# Side-chain replacements in a minibinder against phosphoribosylpyrophosphate synthetase

The target is phosphoribosylpyrophosphate synthetase from Flavobacterium.

Target sequence: MNPYNNLTEALEGLICQGYNKNFVLKKDCLKVRNSKDKINLNEFQVQQMYHFDDPDPKFKAIIYGVFCERDGTKGLLVTDREILSKSNSQEIENKLEQKSIL

Starting binder sequence: SLRREIRRLKLQIIQLRTQIWQVRFELRENRGIDYRVRITMEDGRIRIRVQPPGGPPTYRTAEVDYGRPEREIRDALRRAKRALRRLLRELRAA

Predicted complex (target, then binder):
């Protein structure tokens, strides 16, 4: 069940829960924004994931609350479902989708 | 393509909103500085309201009408993106 009514509530709620880093999606890894270090698939876990459609304009935002196992930090990754499927490797797509199973 | 550029711009706008919320939270929680920021997207319009602590609000409006040709939508999204980047710079300087 999604406890958030819209994108704004989710952003504020996740930030209040300690997801205060800003992650950037790369082809097959994550990076902290403005950082050179890669975060490999085995170094992070998706702890929360939510989808939001904006009624006008139509937009399929996905927000991930991500835990980095390497240093214990938490951060947000925001992407669009269609961009994710077209721009990234199958391995990172599977990792990001597996939160609902774990 | 123009459709792909529009989707890229929408994502960049959401990413800027995320950064703005993060900086707002840091200012409030760590420094006691409470900027009140509202960014709404409805009826093809992006509205930005910013109220600094103890000051009057300022308003910015960028109109994005998704019934218009895609070129006009792209240009409106570019204007909205610039307004949000300016706001983010202002908050980071606070």
């Amino acid at each position: 069940m999604n406890p958030y009514n819209n994108l704004t509530e989710a952003l504020e709620g996740l930030i209040c829960q300690g997801y205060n880093k800003n992650f950037v999606l790369k082809k097959d890894c994550l990076k902290v924004r403005n950082s050179k270090d890669k975060i490999n698939l085995n170094e992070f876990q998706v702890q929360q994931m939510y989808h939001f459609d904006d009624p006008d304009p139509k937009f399929k935002a996905i927000i991930y609350g991500v835990f980095c196992e390497r240093d214990g930090t938490k951060g947000l990754l925001v992407t669009d479902r269609e961009i994710l499927s077209k721009s990234n490797s199958q391995e990172i797509e599977n990792k990001l989708e597996q939160k609902s199973i774990l | 393509s123009l459709r792909r550029e529009i989707r890229r711009l929408k994502l960049q706008i959401i990413q800027l909103r995320t950064q703005i919320w993060q900086v707002r939270f840091e200012l409030r929680e760590n420094r006691g500085i409470d900027y009140r920021v509202r960014i709404t997207m409805e009826d093809g319009r992006i509205r930005i309201r910013v109220q600094p602590p103890g000051g009057p609000p300022t308003y910015r409006t960028a109109e994005v009408d998704y019934g218009r040709p895609e070129r006009e939508i792209r240009d409106a999204l570019r204007r909205a993106k610039r307004a949000l980047r300016r706001l983010l710079r202002e908050l980071r300087a606070a």

All structures and binding effects described here are predicted by computation, and none has been measured.

## R8W/L11V/M41G

In the binder's first helix, L11 rests against target F59, V78, T79 and I83, while R8 grazes target I83. M41, in the first strand, just reaches target D54.

Computed binding goes down, and the starting design is kept. The model cannot place this variant reliably, so its contacts are unknown. Shortening a well-surrounded leucine may cost nonpolar packing.

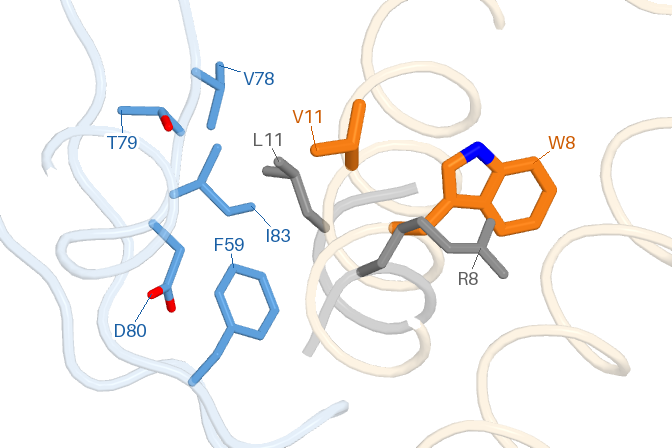
L11V and R8W near target F59, V78, T79 and I83, with old side chains gray, new ones orange and target residues blue. The close-ups each come from a single predicted structure, whose polar contacts are dashed; the description keeps to bonds found in a majority of the models.

## Q15F/Q22V

Both helix glutamines hydrogen-bond to the target's backbone, Q15 at V78 and Q22 at K21. Q22 also touches target I15.

The variant scores far below the starting design and has no dependable pose. Neither new side chain can form hydrogen bonds, so the helix probably loses two anchors.

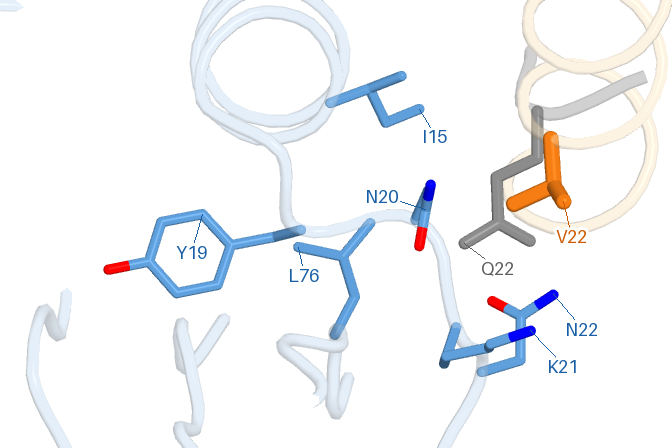
Q22V beside target I15, Y19, K21 and N22.

## L11F/Q15L/T18K

These replacements run along one face of the helix. Binder L11 sits among target F59, V78, T79 and I83, Q15 bonds to the backbone of target V78, and T18 touches the target's own L11.

By the model, this variant is far less likely to bind than the start. No reliable complex emerges. Crowding, a lost hydrogen bond and a charge beside a nonpolar surface are all possible causes.

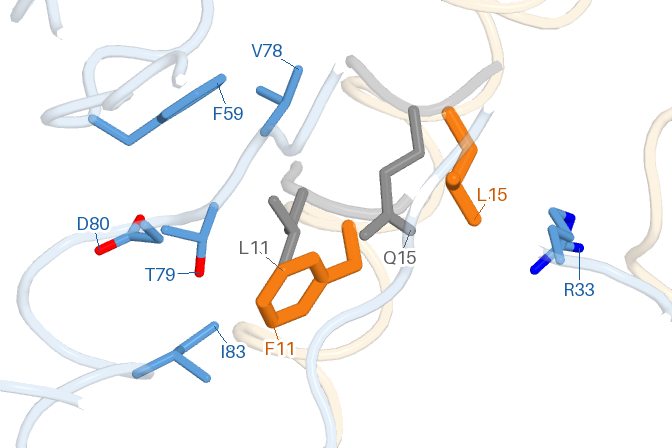
L11F and Q15L with target R33, F59, V78 and I83.

## R7W/K10H

Early in the helix, R7 forms a salt bridge with target E82, and K10 lies against target F59.

Predicted binding falls below that of the start, and the binder's placement is uncertain. Tryptophan cannot supply the positive charge that pairs with the target's glutamate, which may explain part of the drop.

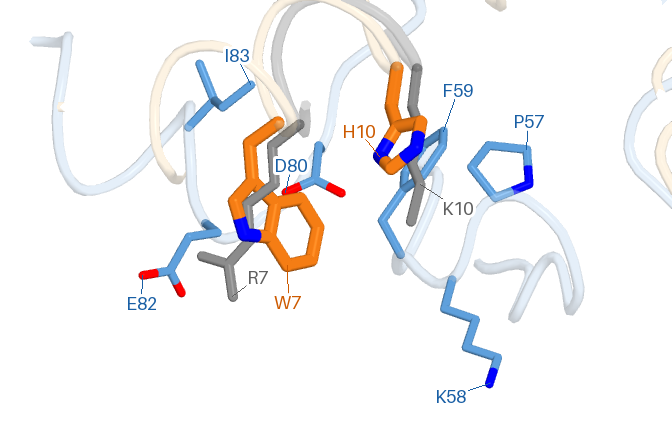
R7W and K10H near target K58, F59, D80 and E82.

## Q15L/Y66H

Binder Q15 bonds to the backbone of target V78, whereas the loop residue Y66 has no lasting contact with the target.

This pair scores below the start, again without a trustworthy pose. Since only the glutamine has a steady role at the interface, its lost hydrogen bond is the likelier cause.

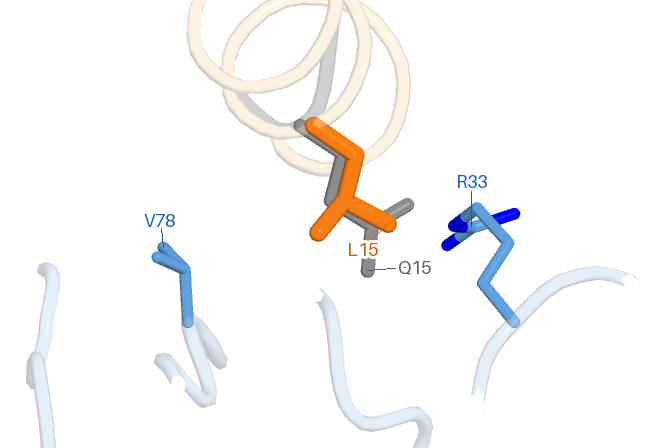
Q15L beside target R33 and V78.

## R7T/Q15Y

The residues replaced here are R7, paired with target E82, and Q15, bonded to the backbone of target V78.

Computed binding drops steeply, leaving the start as the best design so far. There is no reliable structure to inspect. Threonine has no charge for a salt bridge, and tyrosine's hydroxyl probably lies too far out to stand in for the glutamine amide.

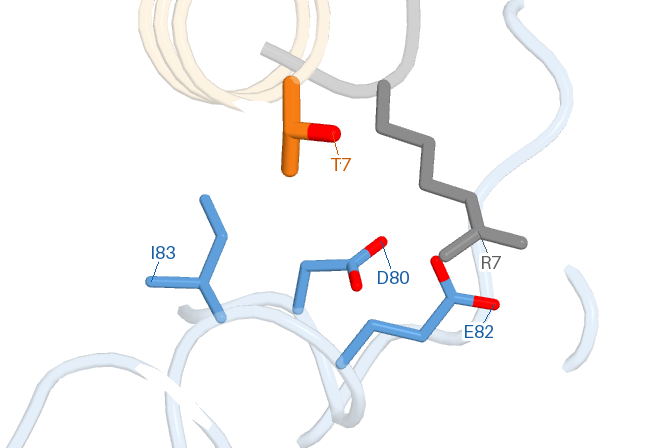
R7T near target D80, E82 and I83.

## I14V/W21F/Y66W

Mid-helix, I14 nestles among target L7, F59 and V78. W21 hydrogen-bonds to target E12 and leans on it and on target I15. Y66 has no steady partner.

Computed binding rises sharply, and this becomes the best design so far. V14 keeps the same neighbours, and F21 turns toward target T8 and L11. W66 lies against target D56 and P57, with a hydrogen bond to the aspartate. Elsewhere, Q15 and T18 settle onto target V78, and Q22 adds a bond to the backbone of target Y19. The gain may come from a better-seated helix, the new loop contact, or both.

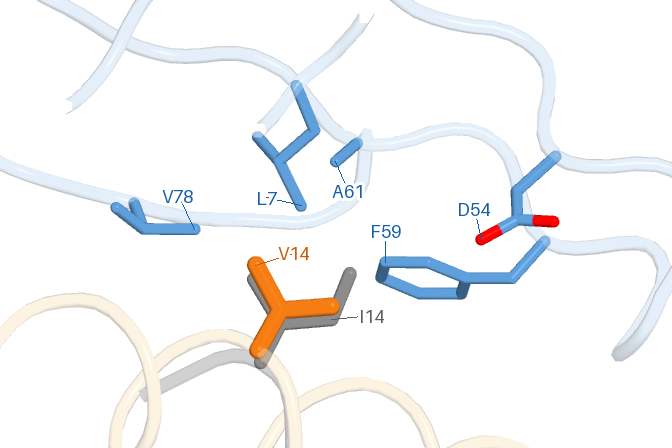
I14V among target L7, F59, A61 and V78.

## K10W/Q22Y

In the updated design, K10 touches target P57 and F59. Q22 rests on target I15 and hydrogen-bonds to target N22 and the backbone of target Y19 and K21.

The variant scores far below the best design so far. W10 meets target P55 and F59, while Y22 touches more of the target and keeps the backbone bonds but loses the bond to target N22. Binder L11 and V14 both leave target V78, and V14 also leaves target F59, suggesting that the bulky rings lever the helix off its nonpolar seat.

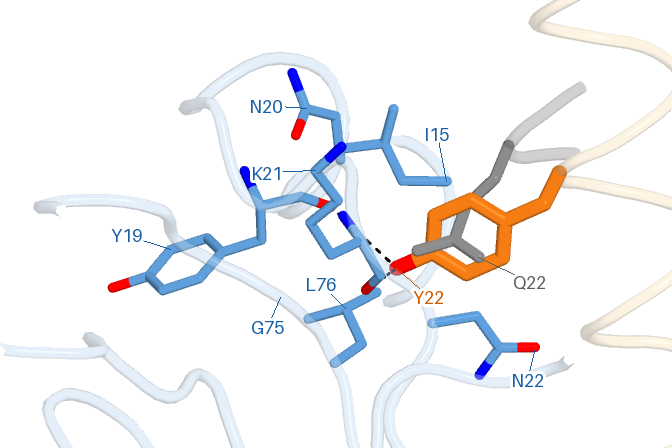
Q22Y with target I15, Y19, K21, N22 and L76.

## R17Y/F21H/F25V

Binder R17 hydrogen-bonds to target T8. Farther along the helix, F21 covers target T8 and L11, and F25 covers target I15 and C16.

The model finds this variant much less likely to bind. Y17 reaches target T8 and L11, but H21 only brushes target E12 and I15, and V25 loses target C16. Thinner nonpolar cover of this target helix is a plausible reason.

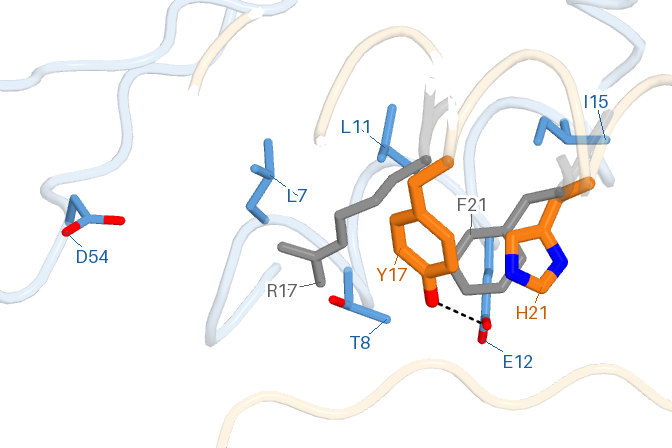
R17Y and F21H facing target T8, L11, E12 and I15.

## Q19M/M41R/R45K

Helix residue Q19 touches target N22 and R33. In the strands, M41 contacts target P57, and R45 lightly touches target D56.

Predicted binding goes down by a wide margin. With no dependable pose, the cause stays open, though a charged arginine may be a poor substitute for methionine against the target's proline.

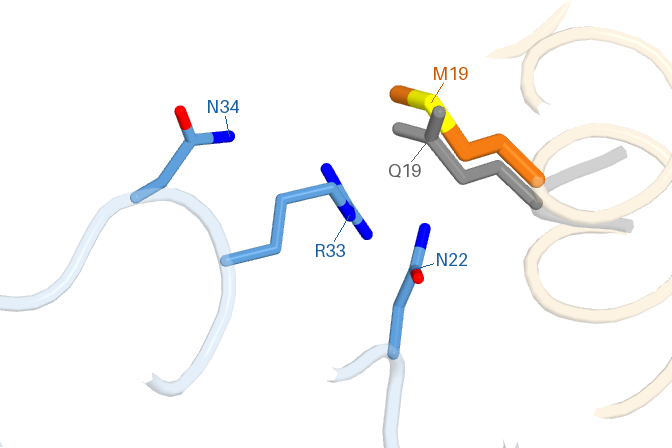
Q19M near target N22, R33 and N34.

## T18S/Q22F/R45V

Binder T18 fits against target L11, L76 and V78. Q22 bonds to target Y19, K21 and N22, and R45 skims target D56.

This combination scores far below the best design so far. S18 makes only glancing contact, and V45 makes none that lasts. F22 spreads from target I15 to L76 but forms no hydrogen bonds. The ring's packing apparently fails to repay the loss of those bonds and of threonine's methyl group.

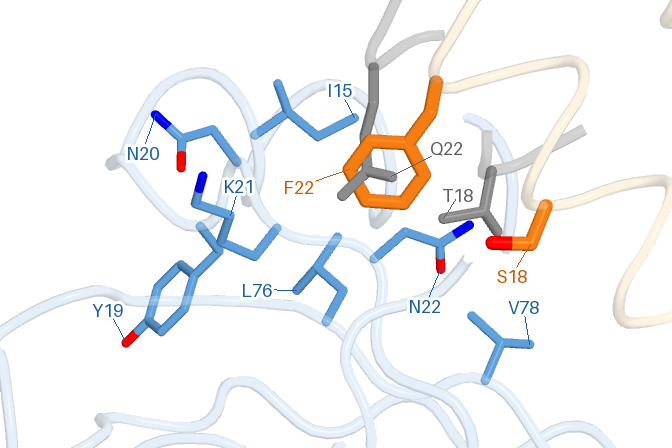
Q22F and T18S with target I15, K21, N22, L76 and V78.

## R7L/Q22G/F25Y

At this stage R7 forms salt bridges with target D80 and E82. Q22 holds its hydrogen-bond network, and F25 lies on target I15 and C16.

Computed binding falls sharply. L7 touches target E82 and I83 without pairing charges, G22 hardly reaches target I15, and Y25 keeps the old ring's partners. The lost polar contacts are the likeliest cause, and glycine may also loosen the helix.

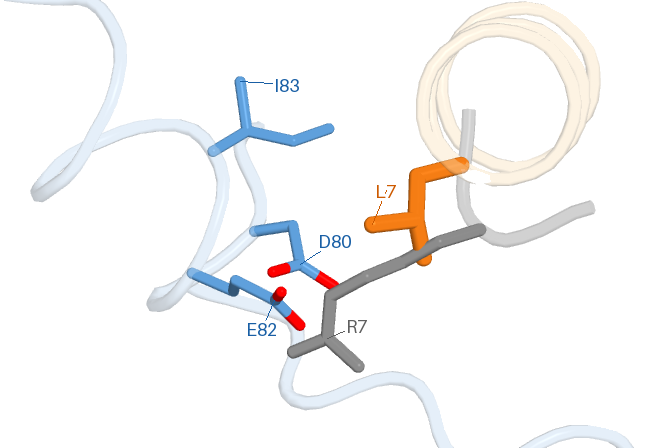
R7L beside target D80, E82 and I83.

## V14I/R17M/W66E

Binder V14, which returns to isoleucine here, sits among target L7, F59 and V78. R17 bonds to target T8, and W66 engages target D56 and P57.

The variant scores above the best design so far and takes its place. I14 keeps the same partners, and M17 meets target L11. E66 touches target P55, although it lies near the like charge of target D54. R7 trades its salt bridge with target D80 for one with target D56, and K10 gains one with target D54. Added nonpolar bulk and these charge pairs may outweigh the repulsion, but no single replacement can be credited.

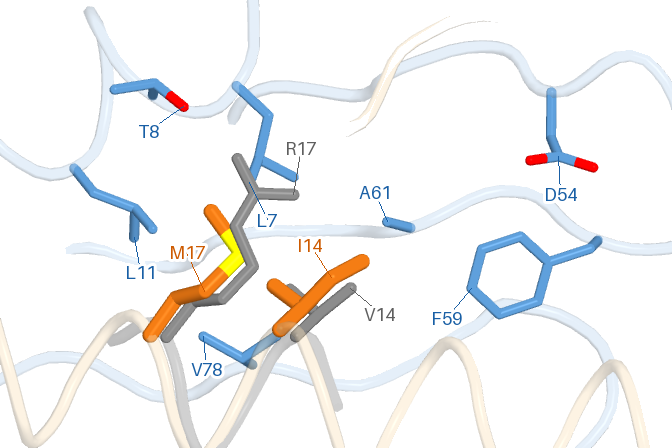
V14I and R17M with target L7, T8, L11, F59 and V78.

## K10S/Q19Y/I39T

Binder K10 now pairs with target D54 and touches target F59. Q19 rests on target R33, and strand residue I39 bonds through its backbone to target T8.

Computed binding is essentially unchanged, and the replacements are not carried forward. S10 gives up the salt bridge but bonds to the backbone of target K58. Y19 adds a bond to target N34, and T39 keeps the backbone bond. Gains and losses seem to cancel.

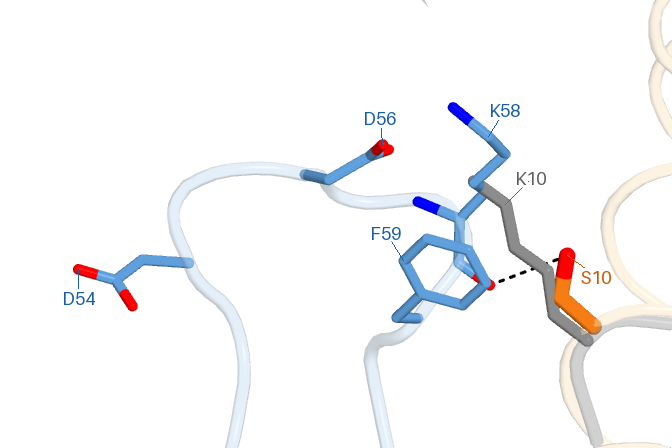
K10S near target D54, D56, K58 and F59.

## R7D/Q19Y/Q22W

Binder R7 forms salt bridges with target D56 and E82, Q19 touches target R33, and Q22 bonds to target Y19, K21 and N22.

By the model, binding becomes far less likely. The binder shifts, and D7 sits near the like charge of target E82. W22 exchanges the glutamine's network for a backbone bond to target N20, while Y19 again bonds to target N34. Since Q19Y also appears in the preceding tie, the charge reversal and the bulky tryptophan are the stronger suspects.

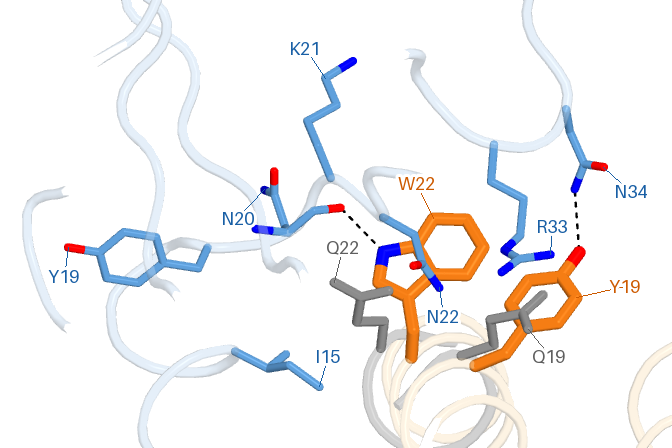
Q22W and Q19Y with target N20, K21, N22, R33 and N34.

## F21Y/Q22E/F25I

Binder F21 lies over target T8, L11 and E12, and F25 over target I15 and C16. Between them, Q22 bonds to target Y19, K21 and N22.

The result is a large drop in predicted binding. Y21 bonds to target E12 and leaves target T8 and L11, resembling the original tryptophan, and I25 loses target C16. E22 keeps the bond to target N22 but neither backbone bond, perhaps because a carboxylate cannot donate hydrogen bonds as an amide does.

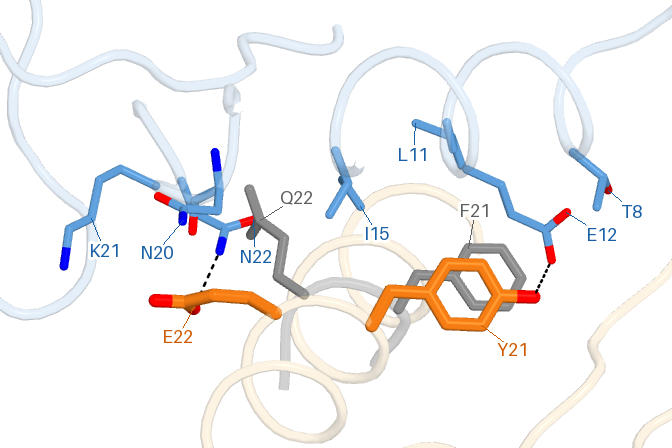
Q22E and F21Y with target T8, L11, E12, I15 and N22.

## R24N/I39Q

Helix residue R24 forms a salt bridge with target E12, and the backbone of I39 bonds to target T8.

Computed binding goes up, and both replacements are kept. N24 has no steady target contact, and Q39 makes the same backbone bond as before. Elsewhere, K10 gains a bond to the backbone of target K58, while R7 leaves target D56, K58 and F59 and lies against target E82. The contacts at the replaced positions do not explain the gain.

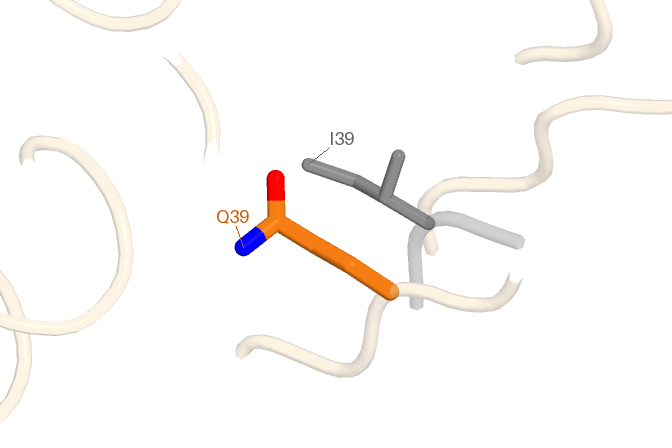
I39Q, with no target residue near enough to be drawn.

## Q39S/E42H/G44Y

In the first strand, Q39 bonds through its backbone to target T8, and E42 grazes target D56 and P57. In the following loop, the backbone of G44 hydrogen-bonds with target D56.

This variant scores below the best design so far and is set aside. S39 still bonds to target T8, but neither H42 nor Y44 holds a steady contact. Glycine allows backbone angles that tyrosine disfavors, so the loop may lose the shape that meets target D56.

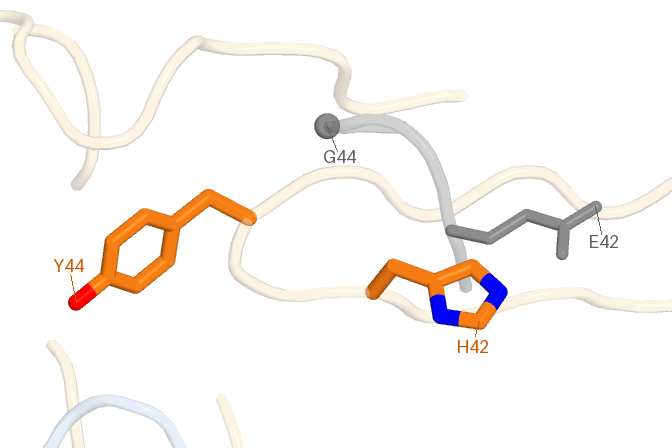
G44Y and E42H, with the old binder laid onto the new pose and no target residue close enough to show.

## The final design

The best design overall comes from the R24N/I39Q variant. It differs from the start by R17M/W21F/R24N/I39Q/Y66E, its computed binding is far higher, and its interface is predicted with confidence.

Final binder sequence: SLRREIRRLKLQIIQLMTQIFQVNFELRENRGIDYRVRQTMEDGRIRIRVQPPGGPPTYRTAEVDEGRPEREIRDALRRAKRALRRLLRELRAA

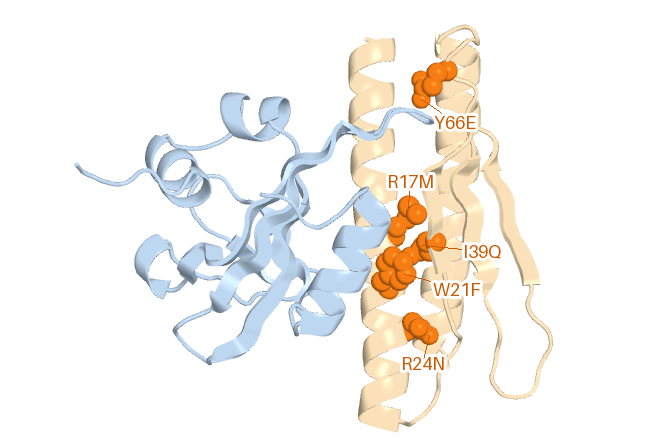
The whole final complex, with the target pale blue, the binder pale orange and side chains that differ from the start as orange spheres.

## What this target wants from a binder

The predictions favor a helix with a closely fitting, largely nonpolar face. Binder L11, I14 and T18 together cover target L7, L11, F59, L76, V78 and T79, and both isoleucine and valine fit at binder position 14. Phenylalanines at binder positions 21 and 25 suit the target helix from T8 to C16.

Glutamines at binder positions 15 and 22 appear to anchor this face to the target's backbone, and every variant replacing either scores lower. The same holds for binder R7, whose positive charge pairs with target E82. Positions 10 and 19 seem more tolerant, accepting serine and tyrosine in one variant with no net change.

Beyond the helix, the favored design places nonpolar M41 and I46 against target F59. It uses the backbone of Q39 to hold target T8, and that of D43 and G44 to hold target D56. At binder position 66, both tryptophan and glutamate reach the target loop around P57.

The predictions argue against rings at binder positions 7, 10, 15 and 22, negative charge facing target E82, smaller side chains at binder positions 11, 18 and 25, and loss of the loop glycine. Because every variant combines replacements, these preferences are inferences from recurring patterns.